# Refining a minibinder against an Imm7 family immunity protein

## The starting interface

The starting design was a 92-residue minibinder that laid its first and fourth helices against the target, an Imm7 family immunity protein.

Target sequence: MFEYHGWAVVHQDPYEDDNARLQQIVEELRKVITEYGDGSGVTDVRWINGHCMVWFAGCPNHRHDCVFGLFAWLAGHAPGSYGLLYIRDDESPDYNNAFEVWCLRRGRVEVRLDPFLSPCIPVLEDEHDPLKA

Starting binder sequence: SRQPAKEGAQAVFPRVFPANDPSASPAVKKFRKKVEPLIDAVYTVDLDDPKAVARVKKTAREIVEEAKKLNLSPGQRTFVEGLSATAQRLAQ

Structure prediction before any mutation:
């Protein structure tokens, strides 16, 4: 099982955008999503109140590497972009019972373990017995 | 500092190009061996050395052109394209 939930705000430059350049980047992003997406999930790219926002989610049976590539693509082409991508990858040797949080910002991607959710074994609601405490 | 960006690319790389991928063709396996050192070069090249920077930019463009000839996954293509975009911004 592979599961992903992500979003990003697309910006050309960490400090300021050129509107014409940003529109070119967004046009290319739409092509990347169309050409490289497999259609098994949901992806949406919209301009909302002057900001370009992208959302993507899916739950394919096996690894879907396009989402990792997309964050790398944004880091390279739109280094002002920021966003989060939650990943569950049952085939991960290190993280098969955890959500990974991939953080996009300032042209880089960082990975952390999510401290809140456990996809295979729900540990989020550990019982607290008030009579014992 | 380029170290956090290097670490990010190095975290993505095995997710799009697994080391032991039984479905990868010999051509893709050979290509993987070209992409991996490009990551290091992009994030470690001396930005005050214009000839070295130019070589990294050229290598990145050649890697993208080679990728077009291969049957890469969508994630592999987008990773390579993103890495090249980063390379083309070097020393700007």
């Amino acid at each position: 099982m592979f599961e992903y939930h992500g979003w990003a705000v697309v910006h050309q430059d960490p400090y300021e955008d050129d509107n014409a350049r940003l529109q070119q980047i967004v046009e290319e992003l739409r092509k990347v999503i169309t050409e490289y997406g497999d259609g098994s999930g949901v992806t949406d790219v919209r301009w909302i109140n002057g900001h370009c926002m992208v959302w993507f989610a899916g739950c394919p049976n096996h690894r879907h590497d396009c989402v990792f590539g997309l964050f790398a693509w944004l880091a390279g082409h739109a280094p002002g972009s920021y966003g989060l991508l939650y990943i569950r990858d049952d085939e991960s040797p290190d993280y098969n019972n955890a959500f990974e949080v991939w953080c996009l910002r300032r042209g880089r991607v960082e990975v952390r373990l999510d401290p809140f959710l456990s996809p295979c074994i729900p540990v989020l609601e550990d019982e607290h017995d008030p009579l014992k405490a | 500092s380029r170290q956090p960006a290097k670490e990010g690319a190095q975290a993505v790389f095995p997710r799009v190009f697994p080391a032991n991928d039984p479905s990868a063709s010999p051509a893709v396996k050979k290509f993987r061996k070209k992409v991996e050192p490009l990551i290091d070069a992009v994030y470690t090249v001396d930005l005050d050395d214009p000839k070295a920077v130019a070589r990294v930019k050229k290598t990145a463009r050649e890697i993208v052109e080679e990728a077009k000839k291969l049957n890469l996954s969508p994630g592999q293509r987008t990773f390579v394209e993103g890495l090249s975009a980063t390379a083309q911004r070097l020393a700007q």

On binder helix 1, Ala11, Val12 and Arg15 covered an aromatic patch formed by target Phe68 and Trp102, and Arg15 also made a salt bridge with target Glu100. At the beginning of helix 4, binder Ser73 and the backbone of Gly75 hydrogen-bonded to target Asp65. That helix then ran past target Tyr36, Gly69, Ala72 and Trp73, until binder Arg89 met the backbone of target Ala75 and Gly76.

All structures and outcomes here were computed, not measured. Each step changed the current lead, meaning the best binder design up to that point.

## The loops, helix 1 and the middle of helix 4

Step 1 introduced S25T, which gave a severely compromised predicted affinity. Binder Ser25 lay in a loop with no stable hold on the target, yet the threonine variant could not be placed reliably. The contacts did not explain this, and the starting design remained the current lead.

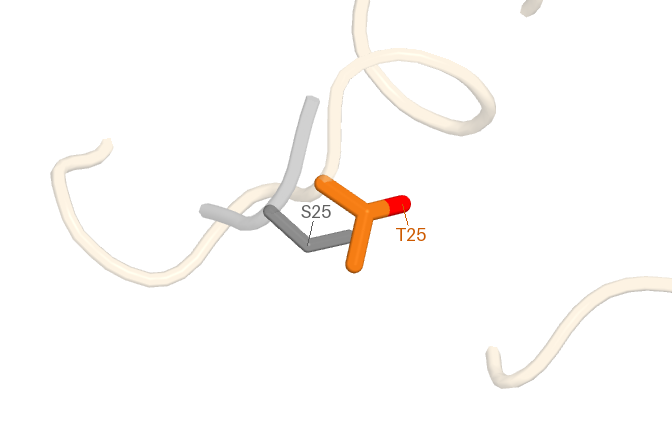
Close-up of S25T, with no target residue near enough to draw; in the close-ups, old side chains are gray, new ones orange and target residues blue. Only one of the repeated predictions is pictured each time, with dashes for its possible hydrogen bonds; the text follows the consensus of the predictions, so the two can differ.

In step 2, incorporating A9N and S23K was predicted to boost affinity. Neither original residue had a lasting target contact. The new Asn9, on helix 1, grazed target Ala72, while Lys23 remained uninvolved in its loop. Elsewhere, binder Arg15 gained a salt bridge with target Asp89, and binder Pro4, Val12 and Thr78 lost their packing against target Arg108, Trp102 and Tyr36, respectively. Neither change could be credited alone, and both were carried forward.

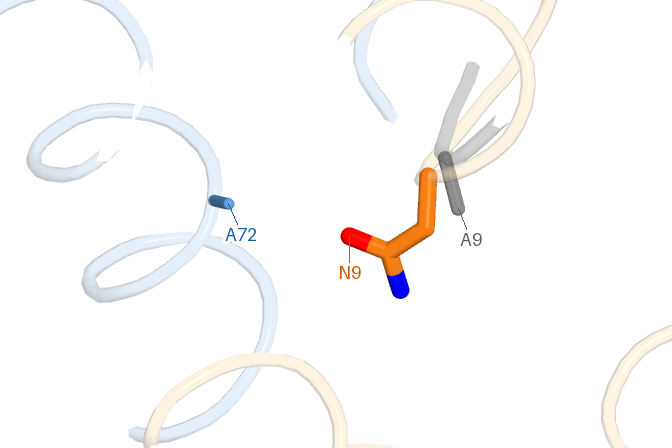
Close-up of A9N with target Ala72.

After E7V and G82T in step 3, the binder showed a large loss in modelled affinity. Binder Glu7, in a loop, had formed a salt bridge with target Arg108, and Gly82 on helix 4 had skimmed target Ala72, Trp73, Gly76 and His77. The variant had no dependable binding arrangement. Removing the charge or forcing a branched side chain between closely set helices might have been responsible. The pair was discarded.

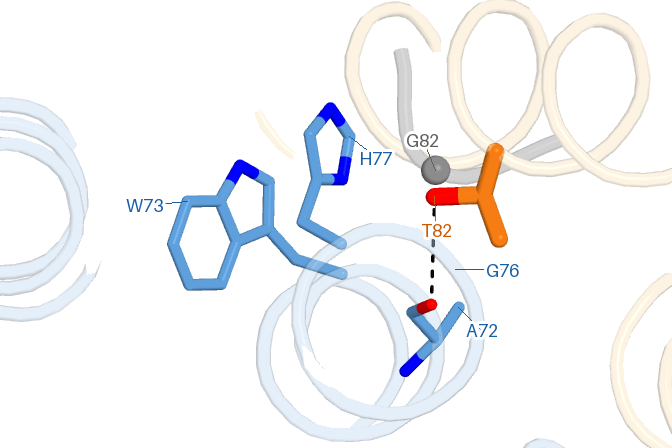
Close-up of G82T with target Ala72, Trp73, Gly76 and His77.

In step 4, Q3R and F79Y were expected to weaken binding. Binder loop position 3 made no persistent contact with either side chain. On helix 4, Tyr79 rested on target Ala72 as Phe79 had, but binder Ala11 lost its contact with target Trp102. Neither change was kept.

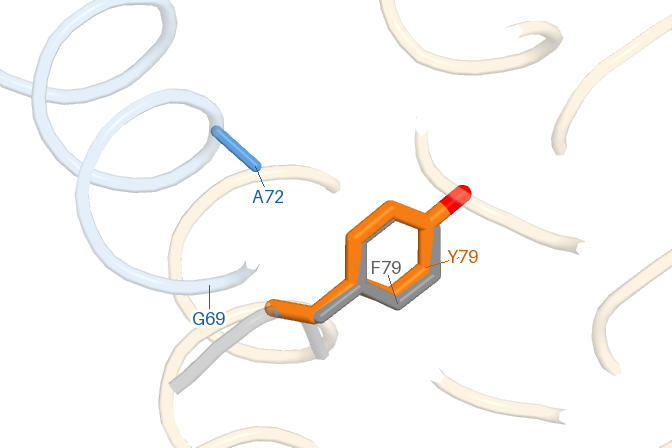
Close-up of F79Y with target Gly69 and Ala72.

Per the model, S25T and Y43F in step 5 probably left recognition of the target intact. Neither loop position 25 nor position 43 on helix 2 engaged the target steadily before or after, although binder Val16 gained contact with target Asp65. The tolerance of S25T here suggested that its earlier effect depended on the surrounding sequence or on variability in the prediction. The current lead stood.

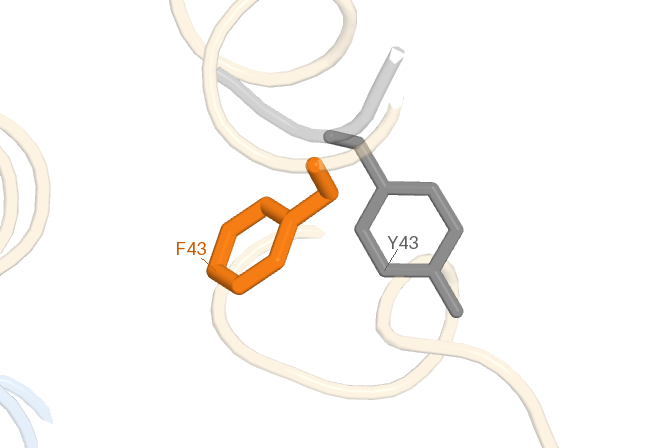
Close-up of Y43F, with no target residue near enough to draw.

Introduced alone in step 6, F79Y gave a compromised predicted affinity. The ring again lay against target Ala72, and binder Ala11 again parted from target Trp102, so this change was enough to reproduce the loss in step 4. Tyrosine adds only a hydroxyl to phenylalanine, and that polar group may have fitted poorly in a largely nonpolar space. Phe79 was retained.

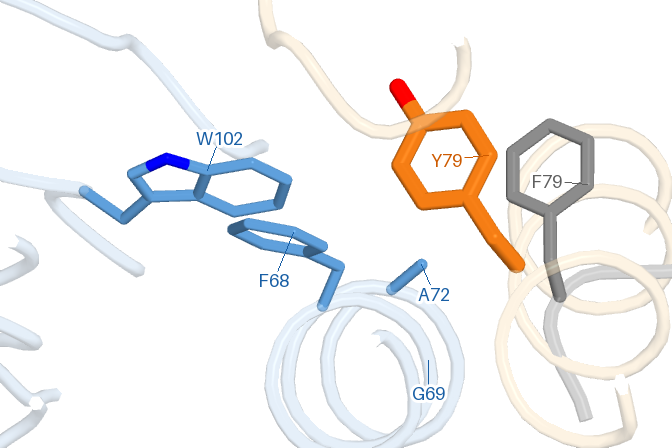
Close-up of F79Y with target Phe68, Gly69, Ala72 and Trp102.

In step 7, incorporating N9H and E81F was predicted to reduce affinity sharply. Binder Asn9 had only brushed target Ala72, and Glu81 on helix 4 had lightly touched target Trp73 and His77. No trustworthy complex emerged for the variant. Such light contacts did not account for so large a loss, and both changes were dropped.

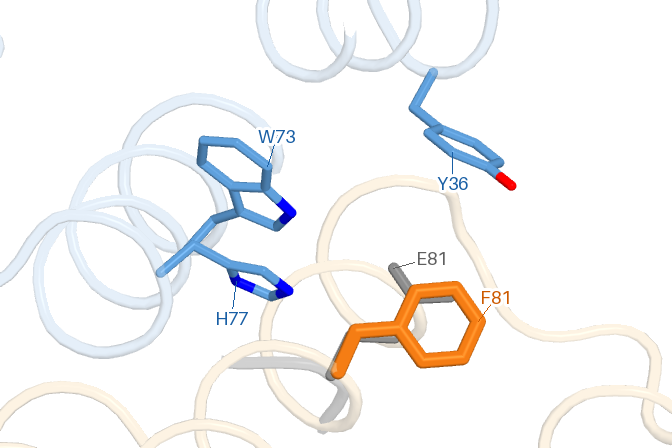
Close-up of E81F with target Tyr36, Trp73 and His77.

After R2P and Q3R in step 8, computed affinity was on a par with the current lead. Neither position in the binder's N-terminal loop had held the target. Pro2 stayed free, Arg3 just reached target Arg108, and binder Arg15 lost its salt bridge with target Asp89. That bridge therefore seemed dispensable. The changes were not adopted.

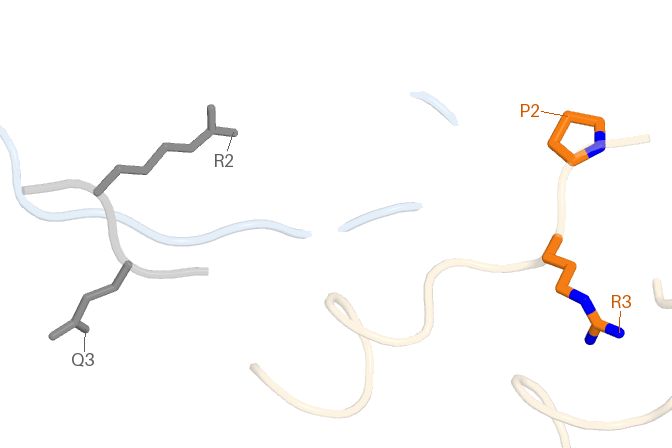
Close-up of R2P and Q3R, with the old binder laid onto the new pose and no target residue near enough to draw.

## Helix 4 and the target's aromatic residues

In step 9, E81K and A85R were expected to weaken binding. Binder Lys81 kept the glutamate's glancing contacts with target Trp73 and His77. Arg85 sat against target Gly76 and His77, as the alanine had, but brought its positive charge close to target Arg21. Repulsion was a plausible cause, although the charge reversal at position 81 could also have contributed. Binder Val12 regained contact with target Trp102, but the pair was set aside.

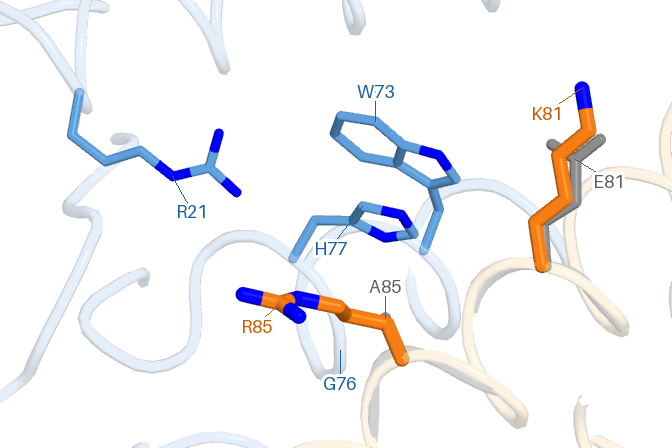
Close-up of E81K and A85R with target Arg21, Trp73, Gly76 and His77.

Per the model, R89V in step 10 probably impaired recognition severely. On helix 4, binder Arg89 had hydrogen-bonded to the backbone of target Ala75 and Gly76 and leaned on target Pro79. With valine, the binder's placement became uncertain. A short, nonpolar side chain cannot make those hydrogen bonds, which suggested that the arginine anchored this end of the helix. Arg89 stayed.

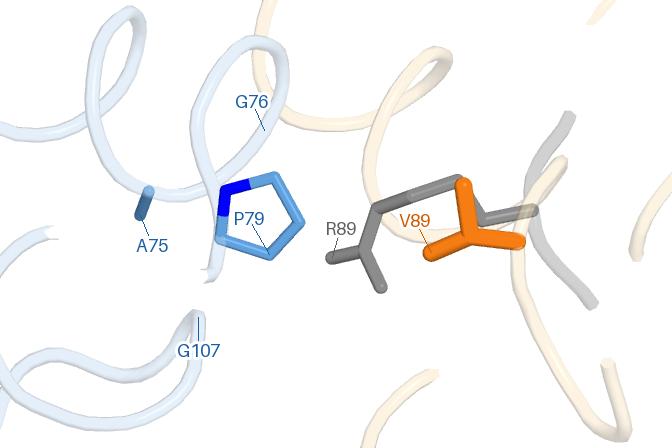
Close-up of R89V with target Ala75, Gly76, Pro79 and Gly107.

Introduced in step 11, T78L gave an improved predicted affinity. Binder Thr78, on helix 4, had touched target Gly69 and Trp73. Leucine kept those contacts and extended to target Val32 and Tyr36, probably because its longer, nonpolar side chain filled this hydrophobic recess better. Binder Val12 and Val16 gained packing against target Trp102 and Asp65, respectively. Meanwhile, binder Arg15 lost its bridge to target Asp89, and binder Phe79 eased away from target Ala72. T78L joined the current lead.

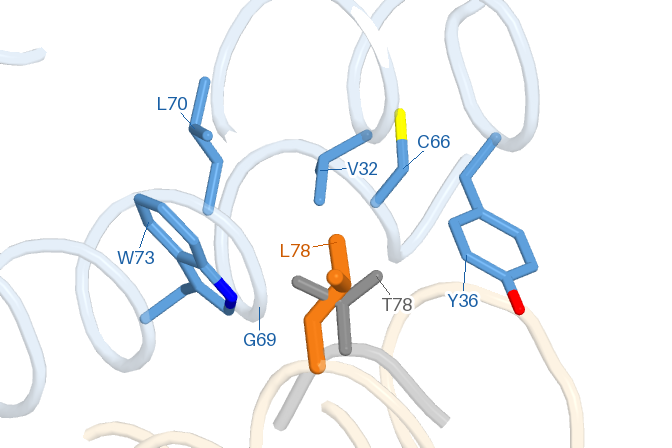
Close-up of T78L with target Val32, Tyr36, Cys66, Gly69, Leu70 and Trp73.

In step 12, incorporating R15P and F79H was predicted to reduce affinity. Binder Arg15 had lain across target Phe68 and Trp102 and paired with target Glu100, whereas proline only grazed the tryptophan. Binder His79 pressed against target Gly69, Ala72 and Trp102, where Phe79 had merely brushed the first two.

The binder also shifted. Its Val12 formed a backbone hydrogen bond with target Val111, and its Pro14 settled on target Trp102 and Val109, replacing contacts made by binder Ala11 and Val12. Losing the arginine and placing proline in helix 1 were likely costs, but the histidine's share could not be separated. Both changes were rejected.

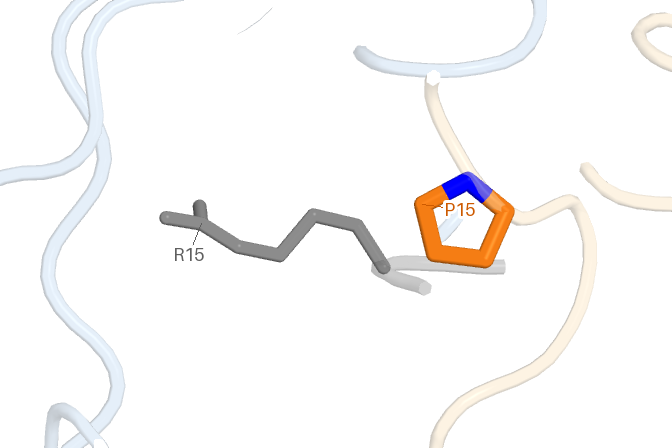
Close-up of R15P, with the old binder laid onto the new pose and no target residue near enough to draw.

After E7L and L78F in step 13, the binder showed a loss in modelled affinity. Leu7 removed a negative charge near target Glu110 and lightly touched that residue and target Val109. Binder Phe78 contacted the same target residues as leucine, but its neighbours rearranged. Binder Pro74 and Arg77 left target Tyr36, the proline for target Cys66 and the arginine for a salt bridge with target Glu35. Binder Val12 also lost contact with target Trp102. The ring may have been too bulky for the recess, although it was not tested alone. The current lead stood.

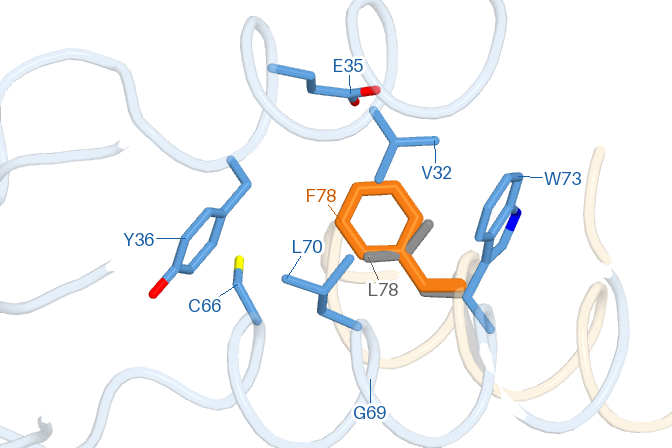
Close-up of L78F with target Val32, Glu35, Tyr36, Cys66, Gly69, Leu70 and Trp73.

## Helix 2 and the rim of the interface

In step 14, Y43W was expected to strengthen binding. By this stage, binder Tyr43 on helix 2 rested against target Arg108. Tryptophan kept that contact, and binder Phe79 settled back onto target Ala72. Aromatic rings interact favorably with arginine, and the broader indole may have offered a better surface. The smaller phenylalanine in step 5 had made no such contact, though in an earlier lead. Y43W was carried forward.

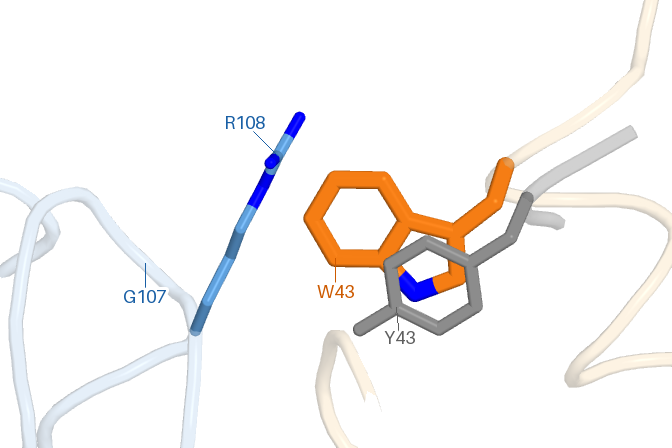
Close-up of Y43W with target Gly107 and Arg108.

Per the model, S25T and P74G in step 15 probably left recognition intact. Binder position 25 again stayed out of the interface. At the start of helix 4, Pro74 had rested on target Tyr36, whereas glycine only skimmed target Tyr36, Asp65 and Cys66. Binder Glu7 gained a salt bridge with target Arg108, and binder Asn9 packed against target Ala72, perhaps compensating. Neither change was adopted.

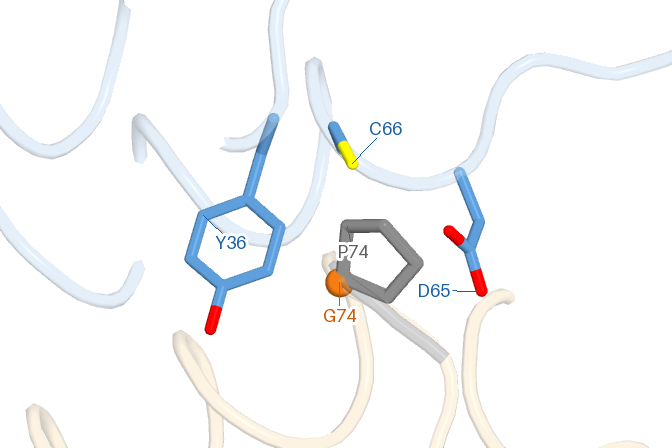
Close-up of P74G with target Tyr36, Asp65 and Cys66.

Introduced in step 16, P4A gave a compromised predicted affinity. Binder Pro4 had no lasting target contact in the current lead, while alanine lay against target Arg108, so the contacts did not explain the loss. Proline may have usefully restrained the N-terminal loop, and it was retained.

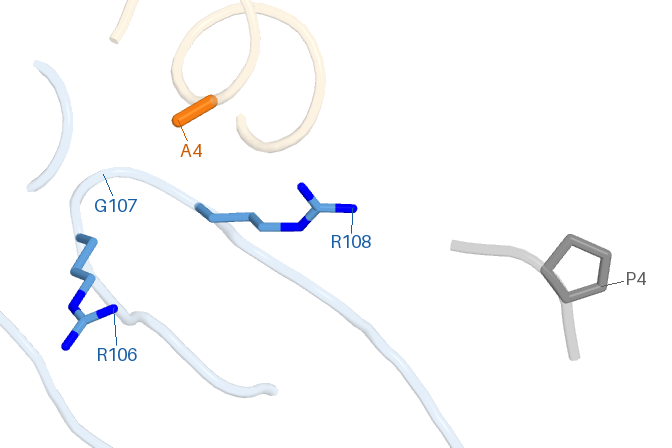
Close-up of P4A with target Arg106, Gly107 and Arg108, the old binder laid onto the new pose.

In step 17, incorporating A5G was predicted to leave affinity about the same. In the same binder loop, Ala5 had brushed target Val111 and Arg112, and glycine gave up those contacts. They apparently contributed little, and the change was not kept.

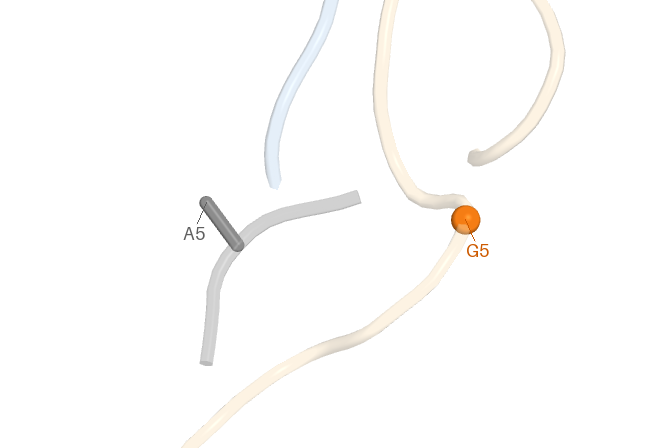
Close-up of A5G, with the old binder laid onto the new pose and no target residue near enough to draw.

## The interface as a whole

The best design overall came from step 14 and carried A9N, S23K, Y43W and T78L. It was predicted to bind far better than the starting design, and its interface was modelled with confidence.

Final binder sequence: SRQPAKEGNQAVFPRVFPANDPKASPAVKKFRKKVEPLIDAVWTVDLDDPKAVARVKKTAREIVEEAKKLNLSPGQRLFVEGLSATAQRLAQ

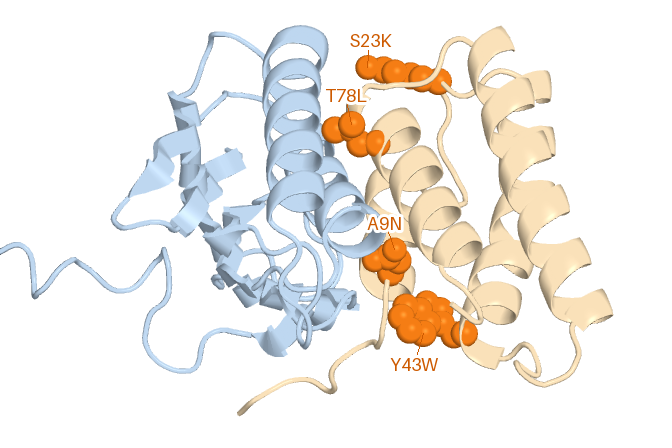
The whole final complex, with the target pale blue, the binder pale orange and the side chains that differ from the start shown as orange spheres.

On binder helix 4, the predictions favored leucine at position 78 to fill the recess lined by target Val32, Tyr36, Gly69 and Trp73. They also favored phenylalanine at 79 against target Ala72, and arginine at 89 to reach the target backbone around Gly76. On helix 2, they preferred tryptophan at 43 against target Arg108. The best design retained the small nonpolar Ala11 and Val12 over the target's aromatic patch, the long, charged Arg15 paired with target Glu100, and the hydrogen bonds from binder Ser73 and Gly75 to target Asp65.

Single changes argued against adding a hydroxyl at binder position 79, replacing Arg89 with a short nonpolar residue, or exchanging Pro4 for alanine. Paired changes gave less certain warnings against proline at 15, a nonpolar residue at 7 and an aromatic ring at 78 or 81. With the same caution, the predictions favored keeping binder positions 82 and 85 small where the helices met, and keeping positive charge away from target Arg21.